Student: The target is Spore-associated protein A from Streptomycetaceae: MTAGLLFVSASAAGAVGYGLCGSGHQLVDSAPIGSLGTAYLTWNAKAGTNCVVVVRKEPGAAVSMNAMIGRDDGVQDVDSGYYTSYAGPVFVNGRGSCIDWGGVIQNQEVNRWNSHCG

The starting binder is a nanobody: QVQLVETGGGLVQPGGSLRLSCTASGFTISNNSMYWVRQAPGKGLEWLSGIFGGGRFKSYARSVKGRFTISRDNAKNTLYLQMNSLQPDDTAVYFCVKLVSDDSGEPGLEYWGQGTQVTVSS

Folding the sequences together gives this model.
């Protein structure tokens, strides 16, 4: 890591956050996970994909994290593990579908249901 | 008022199976996210398996994926962990945990059971 990465954290909340979903993905929603971080939902109109990344407010020692996204027809993607900074990205083709999504950091979670249909 | 009670622990030989149960009172498990967590002697907490997103999503730690299965019986207000192919490294106290959530309208308090001992003797 470069020294001072600087504060990548200060200037780059978006670049560390949902930018992990890749180019073409634009932020369409976010949801706090208690005080521990944020789940970001993105959309790529060209690809027809939604993506979730769960990003810790304070990176640190690895903790249990989950990022999850799913369609109402049962197609889903989940990333689970012990992470220092983020979980995900996770993806589904969301064109024409409602999206269930959310995240978990340690003992705190957020869920959003039947969102962003279309 | 909120209570979680784990049962089903015990002594088992390597390769054996156990099913843990966690009966909840004071809240409805179908409306809440639940986790199984264990603590081996001298080690920190390991978050093993969760059921969340209204039951839509399940997670498993790498150490137990393929061997353990989380499930629930909403009518009995009970969470289960089916543990197969048990090994000595699975020896621990196992807890069920109600997660903190901001999307259900319920208070965001975390609750833990007392735990149940699982011992896998070689």

Where do they meet?

Tutor: On a face made mostly of target strands, where hydrophobic M68, V78 and V104 lie among polar residues such as N66, D100 and E109, beside a loop carrying N107. Numbering is sequential along each chain, with no antibody scheme. All structures and outcomes here are computed, not measured, and real binding may differ.

Student: The first trial is V100→R in the binder's CDR3. Valine only grazes target N107. What happens?

Tutor: Predicted binding is about the same, so valine stays. Arginine merely brushes target E109, apparently adding little.

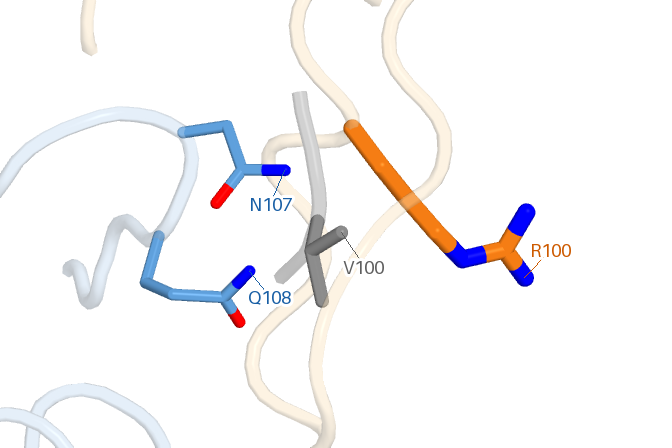
V100→R near target N107 and Q108, with the old side chain gray, the new one orange and target residues blue. Throughout, dashed lines are the polar contacts of just the one model drawn; a bond that most other predictions lack is treated as absent in the text.

Student: What about L99→K next door, where leucine rests against target N107?

Tutor: It underperforms in silico, and no reliable pose emerges. Lysine's charge may be costly where a nonpolar side chain sat against the target.

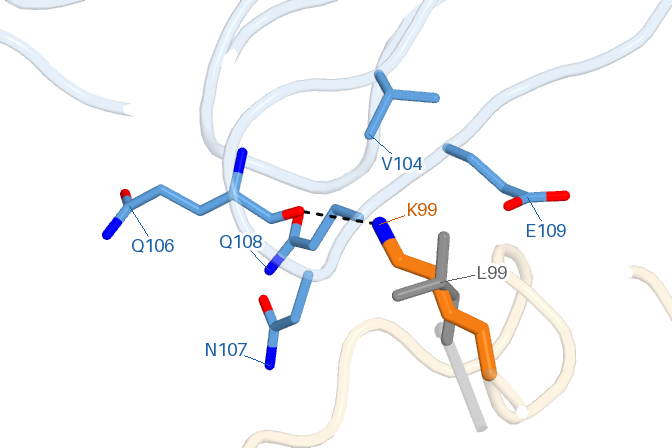
L99→K beside target V104, N107 and E109.

Student: In CDR2, S59 lightly touches target N66 and S80. How does S59→T fare?

Tutor: It comes out level in silico and is not kept. Threonine fits against target N66, V78 and S80, but binder F52 loses its contact with N66, so the effects may cancel.

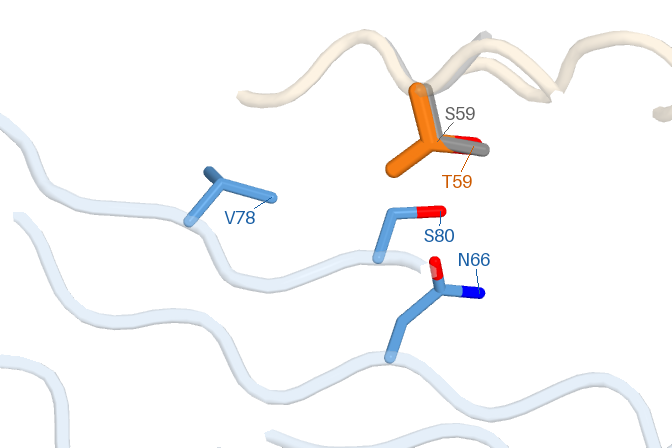
S59→T with target N66, V78 and S80.

Student: And S59→H + D102→F, changing that serine and a CDR3 aspartate that skims target E109?

Tutor: The pair is predicted to diminish binding. The nanobody's placement becomes uncertain; either larger ring could be crowding the interface.

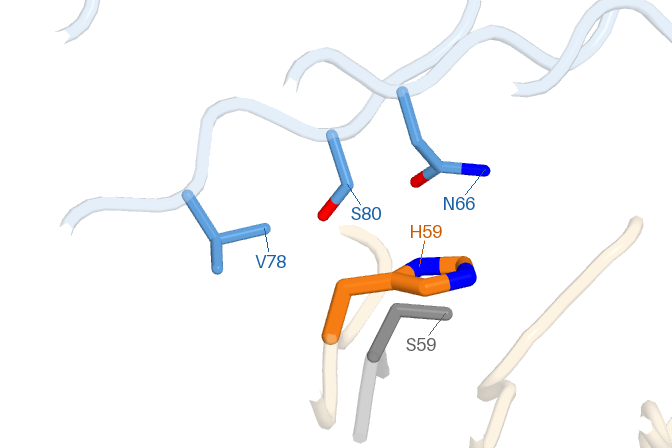
S59→H with target N66, V78 and S80.

Student: Next is S33→D + G53→L. S33 in CDR1 hydrogen-bonds to target E109, and G53 in CDR2 grazes target N111 and W113.

Tutor: This underperforms in silico, with no dependable pose. Aspartate might repel target E109, or leucine might lack room where glycine fits.

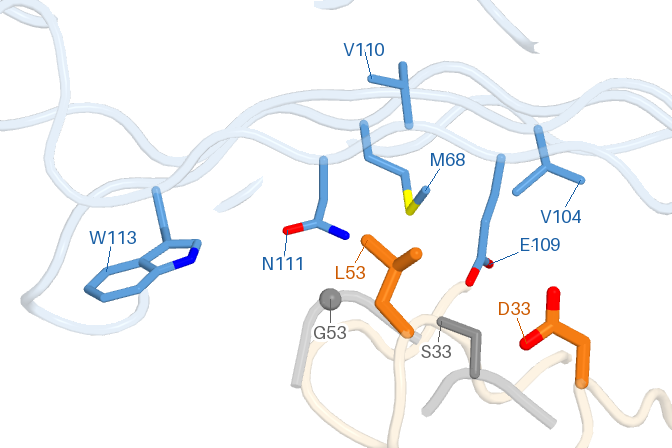
S33→D + G53→L near target E109, N111 and W113.

Student: What does S33→V do, replacing the hydroxyl that bonds to target E109?

Tutor: Predicted binding hardly moves, and serine stays. Valine makes only glancing contact with that glutamate, suggesting the hydrogen bond is dispensable in this design.

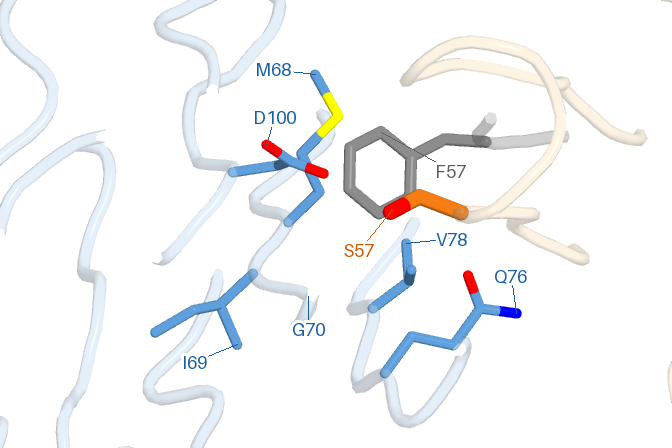
S33→V beside target E109, with the old binder overlaid on the new pose.

Student: Then R56→S + S101→H? In CDR2, R56 forms a salt bridge with target D100, lies against W113, and hydrogen-bonds to Q76 and the R71 backbone. S101 in CDR3 has no steady partner.

Tutor: F57→S comes earlier in the order, so take the two in turn.

Student: In CDR2, F57 nestles against target M68, I69, Q76 and D100.

Tutor: That ordering needs correcting, so here is the conversation from the site onward, with F57→S understood as the trial just before S33→V. F57→S is predicted to diminish binding and leaves no reliable pose, probably because serine is too small to cover the ring's patch.

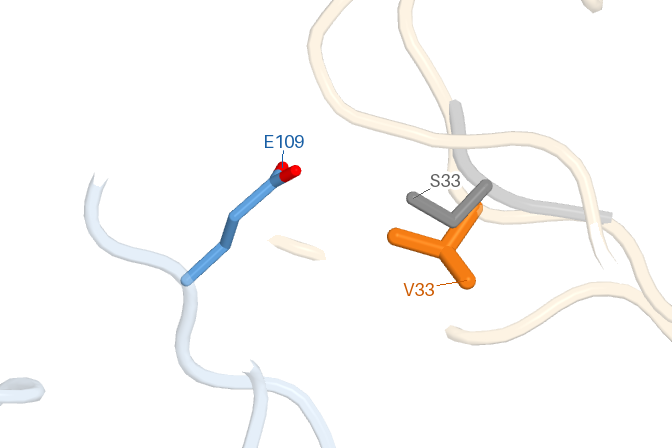
S33→V beside target E109.

Student: And the outcome of R56→S + S101→H?

Tutor: It underperforms in silico and has no settled pose. Losing arginine's charge and reach is a plausible cause, though histidine may contribute.

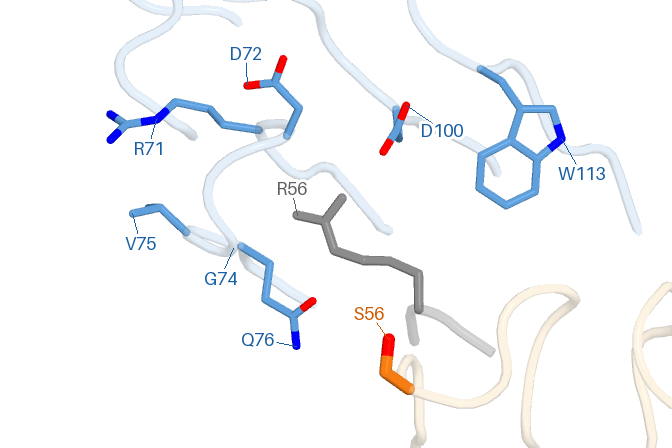
R56→S overlaid on the earlier pose, near target R71, Q76, D100 and W113.

Student: The start is still the best design so far. What about F57→H + V100→R, replacing the ring on target M68 and the valine near target N107?

Tutor: This is predicted to boost binding, and both are carried forward. H57 leaves target M68 and hydrogen-bonds to Q76, D100 and the R71 backbone. Binder R100 pairs its backbone with those of target N107 and E109. Since arginine alone was neutral, the gain likely needs histidine or the combination.

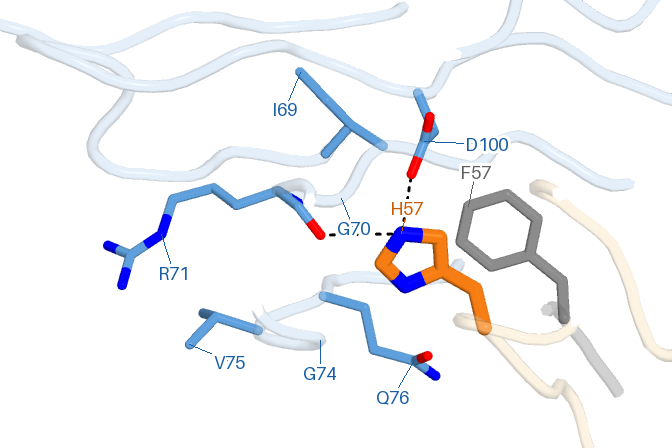
F57→H among target G70, R71, Q76 and D100.

Student: Now F52→I + H57→F. F52 in CDR2 leans on target M68, and H57 makes those hydrogen bonds.

Tutor: It outperforms by a wide margin in silico and becomes the best design so far. I52 fits against target N66, M68 and V104, while F57 covers target M68, I69, G70, Q76 and V78. Only I52 separates this design from the neutral V100→R variant, so it earns credit in this setting. Its branched shape probably fits better than a flat ring.

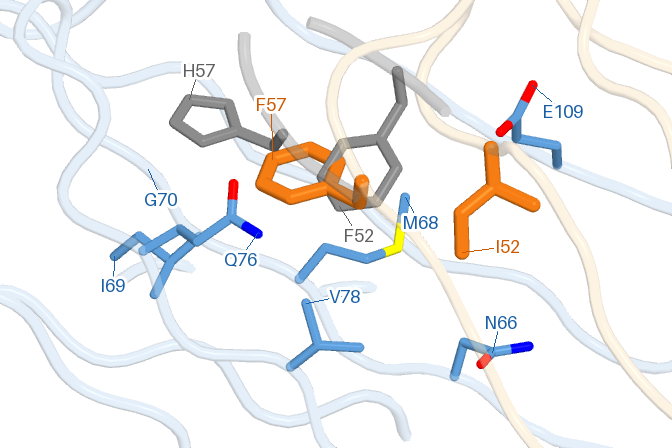
F52→I + H57→F with target N66, M68, Q76 and V78.

Student: How about I52→V + L99→I? Both old residues touch target V104, with I52 also on target N66 and M68, and L99 on target N107.

Tutor: Together they are predicted to diminish binding sharply. V52 keeps only target M68, and I99 only target N107. Uncovering target V104 may explain the drop, but neither substitution is isolated.

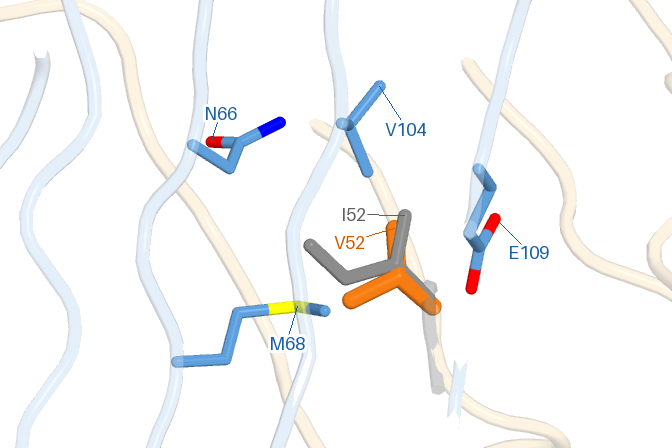
I52→V near target N66, M68 and V104.

Student: And F57→R + D102→S? F57 covers the target's M68 patch. Binder D102 now bonds to the target backbone at E109 and N111, touches V110 and forms a salt bridge with R112.

Tutor: It greatly underperforms in silico. The pose shifts, R57 rests only on target D100, and S102 lacks the salt bridge. Lost hydrophobic cover and lost charge pairing could both matter.

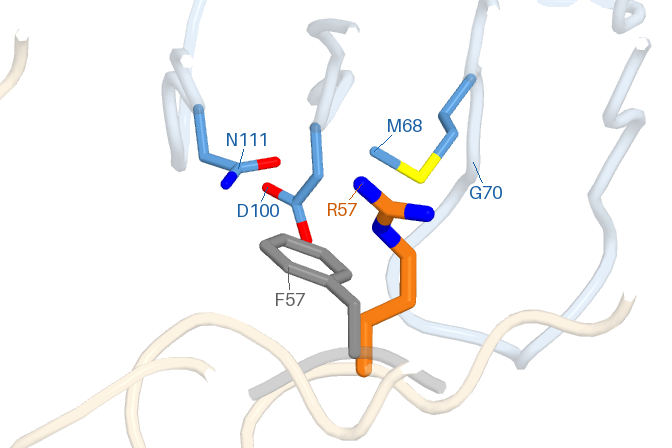
F57→R near target M68, G70 and D100, with the old binder overlaid on the new pose.

Student: Binder S101 now sits against target E109 and hydrogen-bonds to it. What does S101→A do?

Tutor: It is predicted to diminish binding. Alanine only brushes target E109 and N111, and binder D102 loses its salt bridge. The hydroxyl may hold this stretch of CDR3 in place.

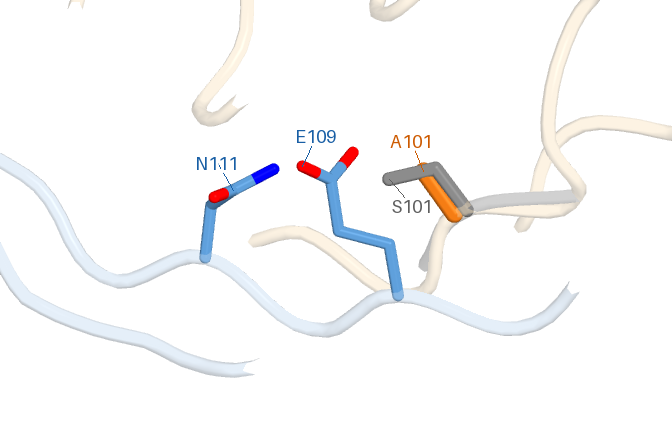
S101→A beside target E109 and N111.

Student: What about F57→Y + D103→K? F57 lies on the target's M68 patch, while D103 in CDR3 hydrogen-bonds to target N111, touches W113 and sits near the like-charged E109.

Tutor: This heavily underperforms in silico, leaving no trustworthy pose. Tyrosine's hydroxyl may not fit, or lysine may disrupt aspartate's contacts despite removing the repulsion.

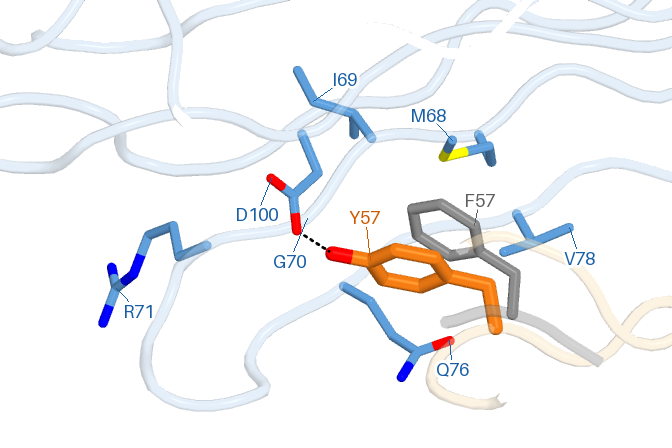
F57→Y among target M68, G70, Q76 and V78.

Student: And E110→N in CDR3, where glutamate touches and hydrogen-bonds to target N107?

Tutor: Predicted binding is greatly diminished. Asparagine still touches that residue but loses the bond, and framework W47 loses contact with target Q106 and N107. Glutamate's length or charge may secure this target loop.

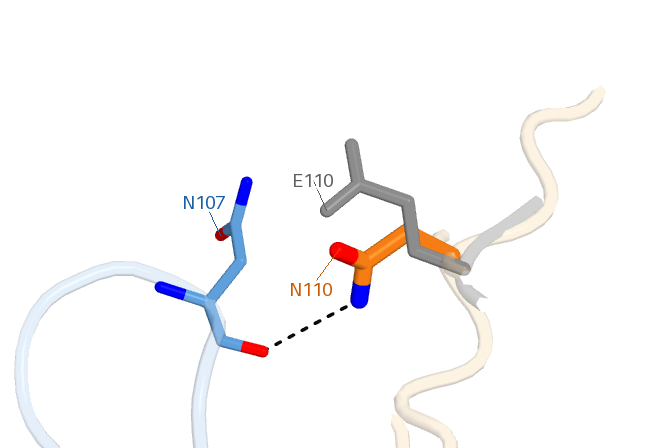
E110→N beside target N107.

Student: What happens with L109→P, at a CDR3 position with no lasting target contact?

Tutor: It outperforms the best design so far in silico and is kept. Proline has no steady contact either, though binder D102 gains a backbone hydrogen bond with target R112. The contacts don't clearly explain the gain; proline may stiffen the loop in a useful shape.

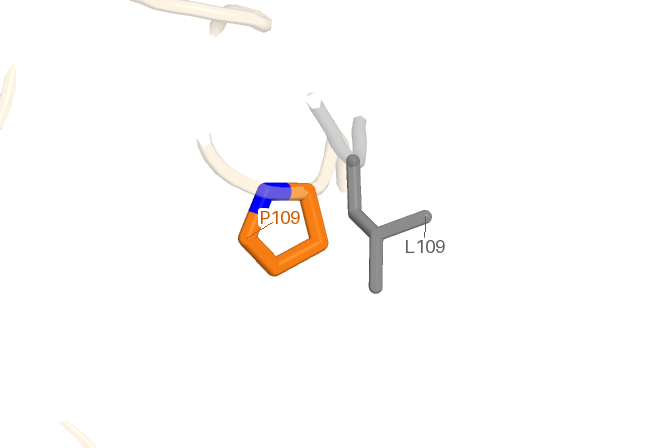
L109→P, with no target residue close enough to draw.

Student: Which design is best overall?

Tutor: The one carrying F52→I + V100→R + L109→P, which far outperforms the start in silico: QVQLVETGGGLVQPGGSLRLSCTASGFTISNNSMYWVRQAPGKGLEWLSGIIGGGRFKSYARSVKGRFTISRDNAKNTLYLQMNSLQPDDTAVYFCVKLRSDDSGEPGPEYWGQGTQVTVSS

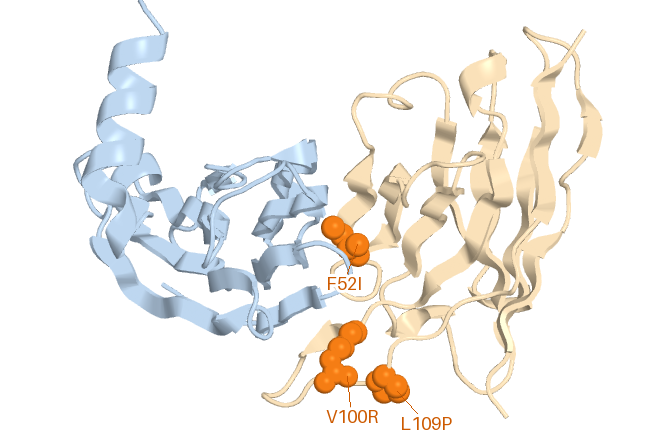
The final complex, with the target pale blue, the binder pale orange and side chains that differ from the start as orange spheres.

Student: So what does this target want from a binder?

Tutor: The predictions favor close nonpolar cover of target M68, V78 and V104, supplied by binder I52, F57 and L99. Around that core they favor well-placed polar groups: binder R56 opposite target D100, S101's hydroxyl on target E109, acidic D102 by target R112, and E110 reaching target N107. CDR3 also pairs its backbone with the target's from N107 to N111, and proline is favored at binder position 109. They disfavor serine at binder 57, lysine at 99, and giving up the hydrogen bonds at 101 or 110. Trimming I52 or R56, or adding bulk at 53, also looks risky, though that evidence comes only from paired substitutions.